Interviewer: The target is a DUF6973 domain-containing protein from Hafnia, possibly just one domain of it: MGLLQQFDMLSESEKLFVASNPYSAPVIRFSADEATQKTIQIFGHNGHNDMSDAFRHCYFAALLSRDLGYYDALDYLNAHERFPNNPREEKRMDMANNYVGADIGQTQRPNHELAELCLKAAQGGRLVHF

The starting nanobody, numbered sequentially along its chain, is: QVQLVESGGGLVQAGGSLRLSCGASGTIISRNVMGWYRQASGKQRELVASILPAGITYYADSVKGRFTISRDNAKNTVYLQMNSLKPEDTAVYYCKADDVLSKDDDTYWGQGTQVTVSS

Structure prediction before any mutation:
């Protein structure tokens, strides 16, 4: 799958972020794949608005915060959540979980430790889900 | 060094029950995908049941409603309660651990315990 095909799948806001931060594209791609894979390993599915979704947002945000820096991670995550027809309550939920994850990523820990911290956050009621 | 030790197998009449245990050392079971697999003579090893770190369980269709996987994190032990046993359940049962919250994502297997269900 070529880089052009992946770029076309991004929202307009995401395209603007990546154009301004071209080094970030491989980090975002690898972090999204890692977050999805770990979510399936832990929860058995990659859900929507459930605890698995909350974990995935937390862990994805943690990886980005660690690797891109807190503010660049949040800039991208804001852009990611601005896709058309995103329900307002789902956006709030996702951004709440993104903020928790971004804080966790500042601990600068390896992938498996960030995943464990996000799982503890989910199980401890720190993450929002329906 | 990770070790998984199965116990609780044996000979039982059809319709009976057994409880298998898998004691783990060198890893923490709540950080693993823990599974029970079985291998009948001349067949491939197949998944019977699994319990994920988040606690979600999965069962093979052939055992749904009869078998229950559970864990005791304080004892670092996974169980398989097997009810309404059938001759088709005869197999060597293996415990598997996939360490999905550690650095290496390693897979470990136990030595197996024989379950024999007589008709």
């Amino acid at each position: 799958m070529g880089l052009l095909q992946q770029f076309d799948m991004l929202s307009e806001s995401e395209k603007l972020f990546v154009a301004s931060n071209p080094y970030s594209a491989p980090v975002i791609r690898f972090s999204a794949d890692e977050a999805t894979q770990k979510t399936i390993q832990i929860f058995g599915h990659n859900g929507h608005n459930d605890m698995s979704d909350a974990f995935r947002h937390c862990y994805f945000a943690a990886l980005l915060s660690r690797d891109l820096g807190y503010y660049d991670a949040l800039d991208y995550l804001n852009a990611h959540e601005r896709f058309p027809n995103n329900p307002r309550e789902e956006k709030r939920m996702d951004m709440a979980n993104n903020y928790v994850g971004a804080d966790i990523g500042q601990t600068q820990r390896p992938n498996h430790e960030l995943a464990e911290l996000c799982l503890k956050a989910a199980q401890g009621g720190r993450l929002v889900h329906f | 060094q990770v070790q998984l030790v199965e116990s609780g197998g044996g000979l039982v009449q059809a319709g009976g029950s057994l409880r298998l245990s898998c004691g783990a050392s060198g890893t923490i079971i709540s950080r693993n995908v823990m599974g029970w697999y079985r291998q009948a003579s001349g067949k491939q090893r197949e998944l019977v049941a699994s319990i994920l770190p988040a606690g979600i369980t999965y069962y093979a269709d052939s055992v749904k409603g009869r078998f229950t996987i559970s864990r005791d994190n304080a004892k670092n032990t996974v169980y398989l309660q097997m009810n309404s046993l059938k001759p088709e359940d005869t197999a060597v049962y293996y415990c598997k651990a996939d360490d999905v919250l550690s650095k290496d994502d390693d897979t470990y297997w136990g030595q197996g315990t024989q379950v024999t269900v007589s008709s």

Designer: All structures and outcomes here are computed, and none has been checked by experiment.

Interviewer: The first round is V33Y+K103N, in CDR1 and CDR3. What happens?

Designer: The predicted effect is negative. The binder's Val33 originally grazes the target's Gln41, and its Lys103 rests against the target's His112. The variant has no reliable placement, so I can't describe new contacts or separate the two changes. The starting design remains the incumbent.

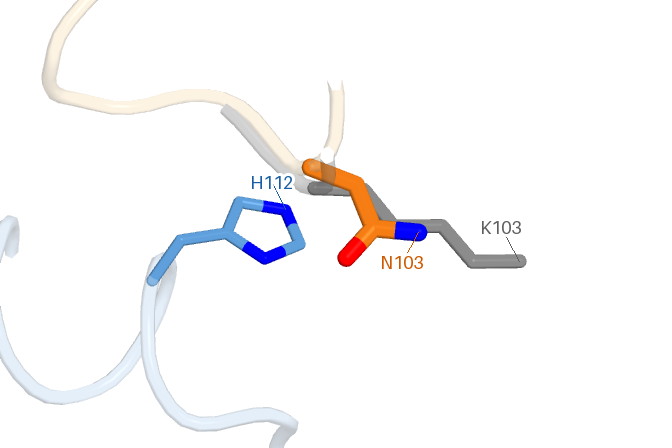
K103N beside the target's His112, with the old side chain in gray, the new one in orange and the target in blue. The close-ups each come from a single predicted structure, whose polar contacts are dashed; only those that persist from model to model count as bonds in the text.

Interviewer: What about I56A, in CDR2?

Designer: It is computed to be favorable and joins the incumbent. Isoleucine packs against the target's Phe43, whereas alanine only brushes it. Less contact doesn't itself explain a gain, but a smaller side chain may let the loop settle more comfortably.

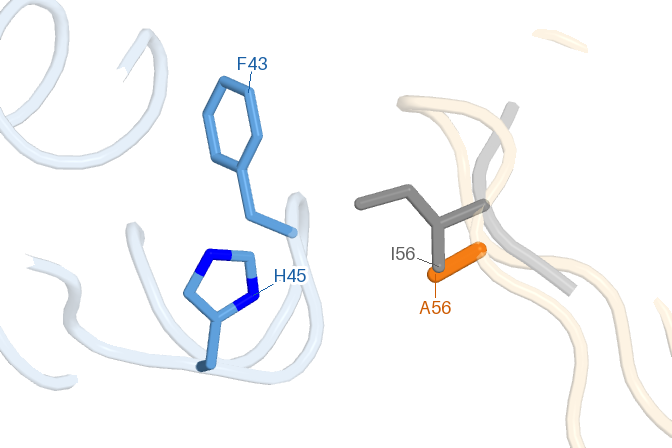
I56A with the target's Phe43 and His45.

Interviewer: And P53V, in the same loop?

Designer: That comes out neutral, so proline stays. Both residues lie against the target's Ile42. Either seems to supply the compact nonpolar surface that suits an isoleucine neighbor, with no apparent need for proline's ring.

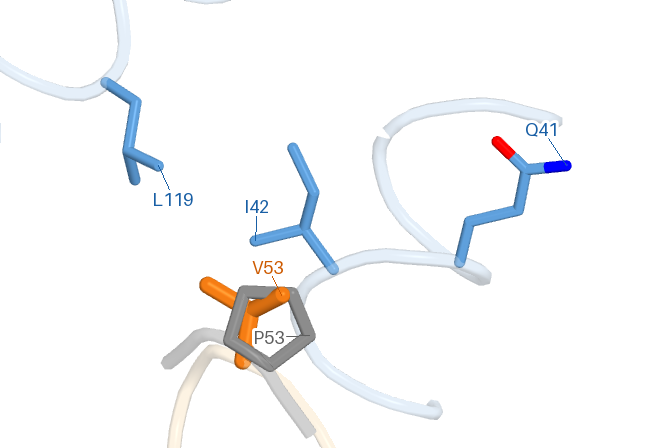
P53V with the target's Gln41, Ile42 and Leu119.

Interviewer: How does D98Q fare in CDR3?

Designer: Its predicted effect is positive, and it is carried forward. Aspartate has no lasting contact with the target, while glutamine just reaches the target's Gln41. The binder's Asp105 also gains a hydrogen bond to Gln41. Removing a nearby negative charge may help Asp105 take up that position.

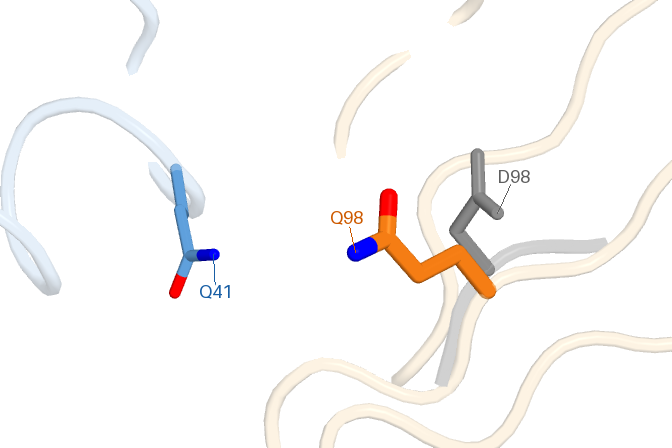
D98Q with the target's Gln41.

Interviewer: What does I28S do in CDR1?

Designer: The prediction is essentially unchanged, and the incumbent keeps isoleucine. Neither residue makes steady contact with the target, which probably explains why a small polar side chain can replace a hydrophobic one here.

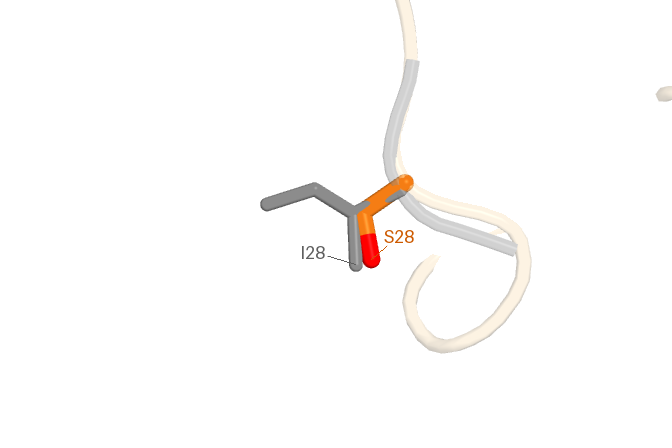
I28S, with no target residue close enough to be drawn.

Interviewer: Back in CDR2, what comes of A56F?

Designer: It is computed to be unfavorable, so alanine stays. Alanine skims the target's Phe43, and the much larger phenylalanine only skims Phe43 and Gly44. The ring appears to add bulk without finding a snug aromatic partnership.

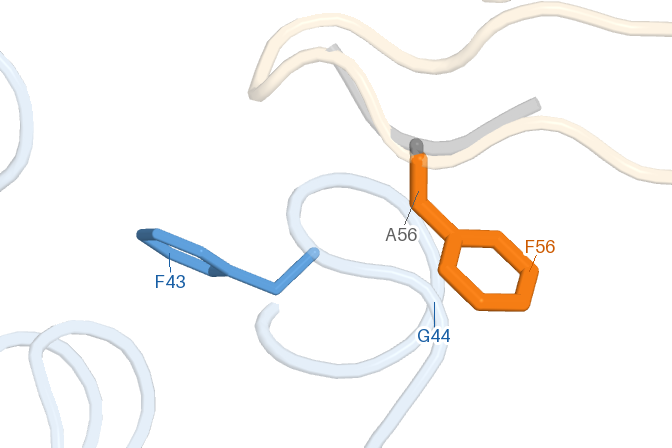
A56F with the target's Phe43 and Gly44.

Interviewer: And Y58F, a little further along?

Designer: The predicted effect is neutral, and tyrosine is retained. The binder's Tyr58 lies against the target's Gly44 and hydrogen-bonds to its backbone. Phenylalanine keeps the packing but lacks the hydroxyl for the bond, so that bond seems to contribute little.

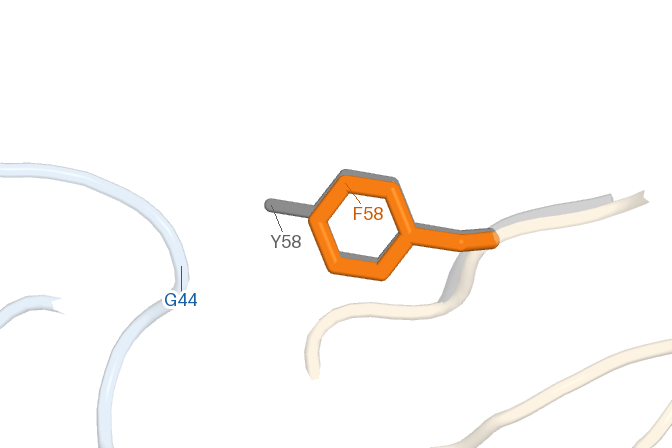
Y58F with the target's Gly44.

Interviewer: Where does A56L lead?

Designer: To a negative predicted effect, leaving the incumbent in place. Alanine's light touch on the target's Phe43 gives way to leucine packing against Gly44. Isoleucine, phenylalanine and leucine all trail alanine, so I infer that this position prefers a small side chain, even when a larger one makes more contact.

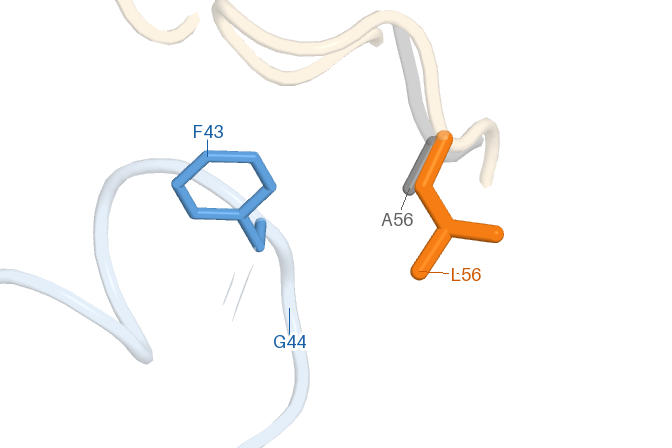
A56L with the target's Phe43 and Gly44.

Interviewer: This round combines V33T+P53V. What is the result?

Designer: The pair is computed to be favorable, and both enter the incumbent. The binder's Thr33 grazes the target's Gln41 as valine did, and its Val53 takes over proline's contact with the target's Ile42. Those similar contacts don't explain the gain.

Interviewer: Can either change take the credit?

Designer: Not with certainty. P53V alone is neutral in an earlier background, which hints at threonine, whose hydroxyl could suit a polar neighbor. But V33T isn't tested alone, and the two may work together.

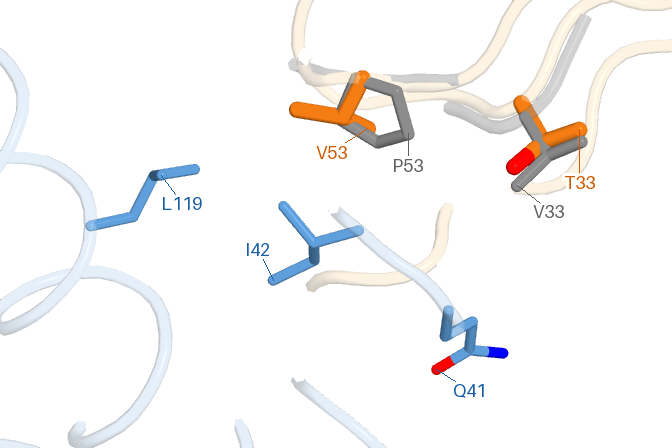
V33T+P53V with the target's Gln41, Ile42 and Leu119.

Interviewer: What about L101R+K103L, both in CDR3?

Designer: The predicted effect is strongly negative, and neither is kept. In the incumbent, Leu101 nestles against the target's Ala115 and Glu116, with Lys103 against the target's His112. The variant docks differently: Arg101 brushes the target's Met95 and Tyr99, while Leu103 lies against its Arg88, Lys91 and Arg92. Swapping the nonpolar and charged characters may spoil the fit to the original helix, though either change could be responsible.

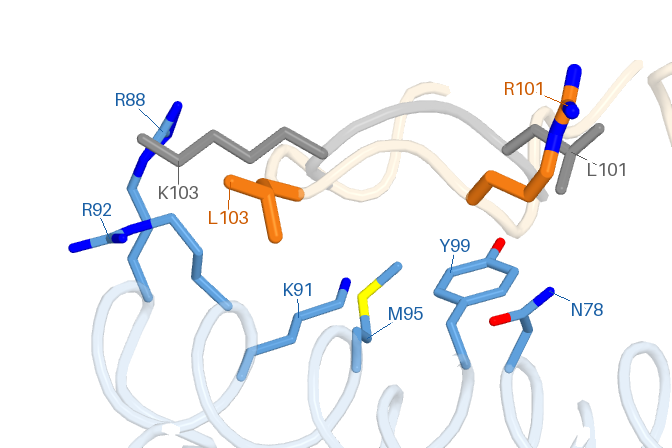
L101R+K103L with target residues including Arg88, Lys91, Arg92, Met95 and Tyr99, the old binder laid onto the new pose.

Interviewer: How does T33K+L101Q turn out?

Designer: It is computed to be highly unfavorable, and the incumbent stands. No dependable binding arrangement emerges to replace Thr33's light contact with the target's Gln41 or Leu101's packing on its Ala115 and Glu116. Lysine may be too long, or glutamine too polar for leucine's spot, but the pair can't tell us which.

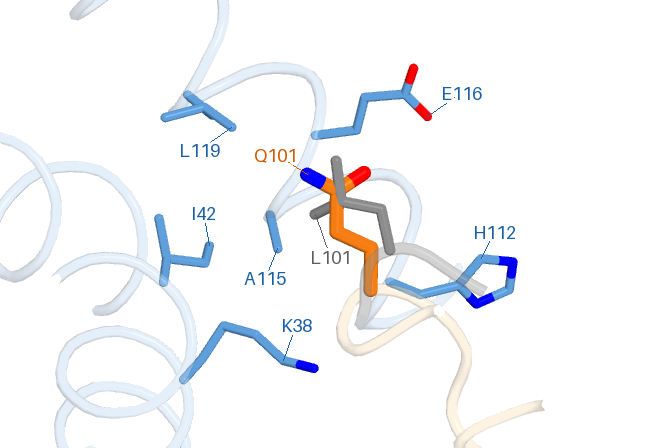
L101Q laid onto the earlier design's pose, with target residues including His112, Ala115, Glu116 and Leu119.

Interviewer: What happens with Y58E?

Designer: There is no appreciable predicted effect, so tyrosine stays. Its hydrogen bond to the backbone of the target's Gly44 disappears, and glutamate finds no steady partner. Together with the phenylalanine result, this suggests that neither the hydroxyl nor the ring is essential.

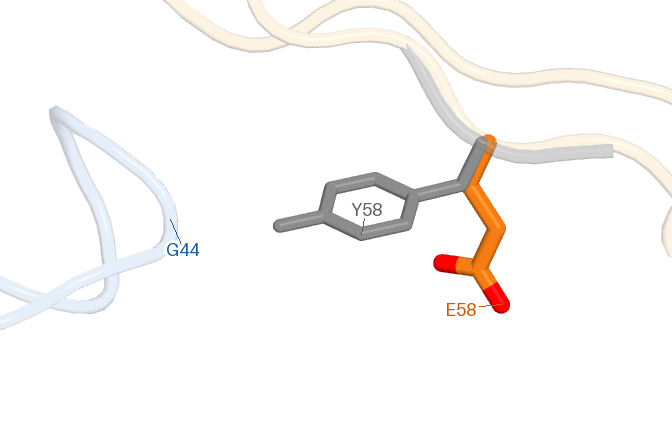
Y58E with the target's Gly44.

Interviewer: And S102R, in CDR3?

Designer: That has a large negative predicted effect and is dropped. Serine and arginine both make only glancing contact with the target's His112. Elsewhere, though, the binder's Asp105 loses its salt bridge to the target's Lys38 and its hydrogen bond to Gln41. The long, positive side chain may rearrange the loop or draw Asp105 away from those partners.

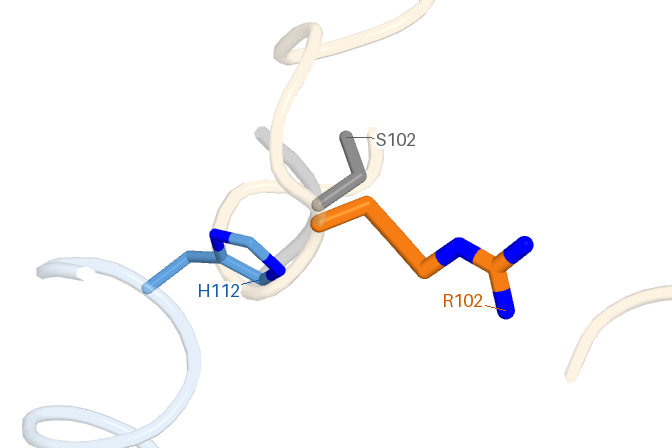
S102R with the target's His112.

Interviewer: What does L52H do in CDR2?

Designer: It is computed to be very unfavorable, so leucine remains. Leucine lightly touches the target's whole stretch from Ile40 to Gly44, whereas histidine presses on Phe43 and Gly44. New hydrogen bonds link the binder's Thr33 to the backbone of the target's Gln41, and the backbone of its Val53 to that of the target's Ile42. Meanwhile the binder's Ala54 stops packing on Ile42, and its Tyr58 loses the bond to Gly44.

Interviewer: How do you read that exchange?

Designer: A rigid, polar ring may shift how CDR2 sits on this largely hydrophobic patch. The Tyr58 bond already looks dispensable, so I suspect the altered packing, for which the new bonds don't compensate.

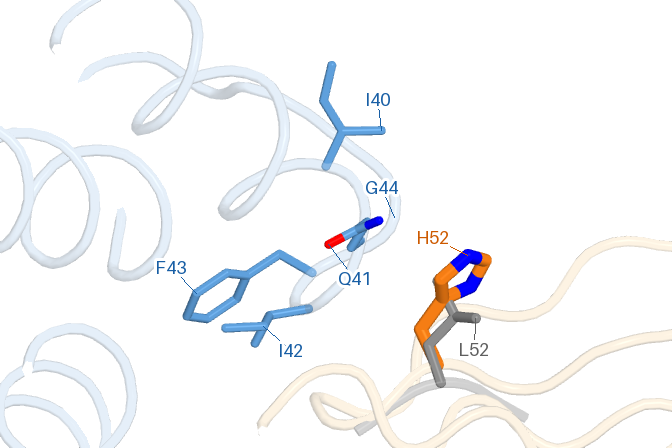
L52H with the target's Ile40, Gln41, Ile42, Phe43 and Gly44.

Interviewer: What about K103I by itself?

Designer: The predicted effect is sharply negative, and lysine is kept. It packs against the target's His112, while the isoleucine variant can't be placed with any confidence. With no new contacts to inspect, I can only suggest that a branched hydrophobic residue substitutes poorly for a flexible chain with a charged tip.

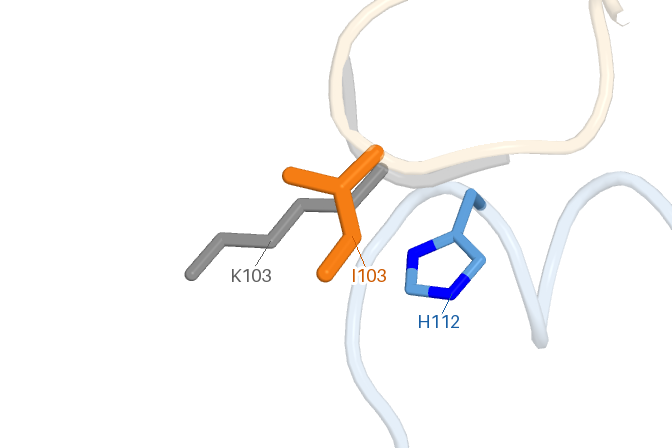
K103I with the target's His112.

Interviewer: And K103P at the same position?

Designer: This is computed to be unfavorable, though less so than isoleucine, and the incumbent holds. Proline still lies against the target's His112, so that contact alone doesn't account for lysine's advantage. Its reach, flexibility or charge may matter, since every replacement tried here gives those up.

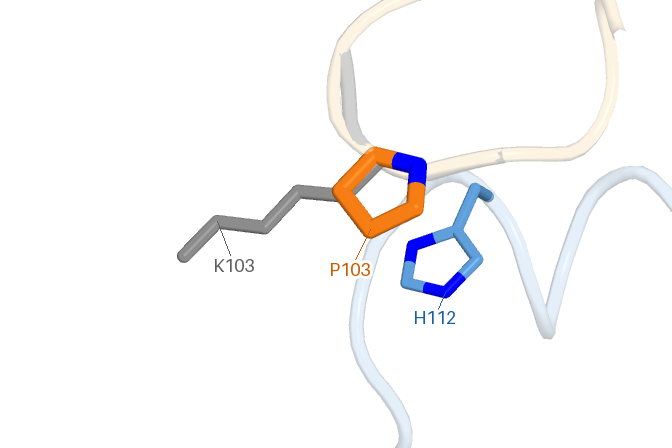
K103P with the target's His112.

Interviewer: What comes of D105V, also in CDR3?

Designer: Its predicted effect is negative, so aspartate stays. The binder's Asp105 forms a salt bridge with the target's Lys38 and a hydrogen bond with its Gln41. Valine's nonpolar side chain can make neither and merely brushes Lys38, which plausibly explains the decline.

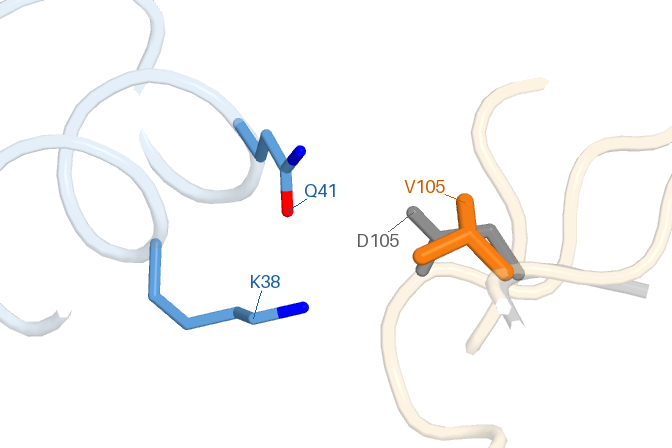
D105V with the target's Lys38 and Gln41.

Interviewer: Which design is best overall?

Designer: The one carrying V33T+P53V+I56A+D98Q. It is computed to be far more favorable than the start, although confidence in its modelled interface is only moderate.

Its sequence is: QVQLVESGGGLVQAGGSLRLSCGASGTIISRNTMGWYRQASGKQRELVASILVAGATYYADSVKGRFTISRDNAKNTVYLQMNSLKPEDTAVYYCKAQDVLSKDDDTYWGQGTQVTVSS

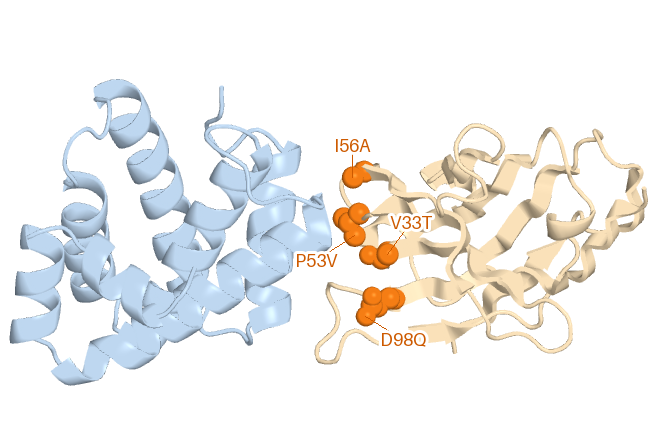
The whole final complex, with the target in pale blue, the binder in pale orange and the side chains that differ from the start as orange spheres.

Interviewer: So what does this target want from a binder?

Designer: The predictions favor a compact, mostly nonpolar CDR2 against the target's Ile42 and Phe43. That means leucine at binder position 52, valine or proline at 53, and Ala54, which packs on both target residues and makes a backbone hydrogen bond with Ile42. Position 56 does best small, while 28 and 58 tolerate the replacements tried.

Around the target's Lys38 and Gln41, they favor polar partners: an acidic Asp105, an uncharged Gln98 and possibly Thr33, whose support comes only alongside Val53. The binder's Val100 adds a backbone hydrogen bond to Lys38 and packs on Gln41.

On the target's other helix, the favored design sets Lys103 against His112, a hydrophobic Leu101 against Ala115 and Glu116, and Arg31 in a salt bridge with Glu116. Arg31, Ala54 and Val100 are never varied, and Leu101 changes only in pairs, so their individual importance is less certain.

The predictions argue against bulk at binder position 56, histidine at 52, arginine at 102, replacing Lys103 with isoleucine or proline, and trading Asp105 for a nonpolar residue.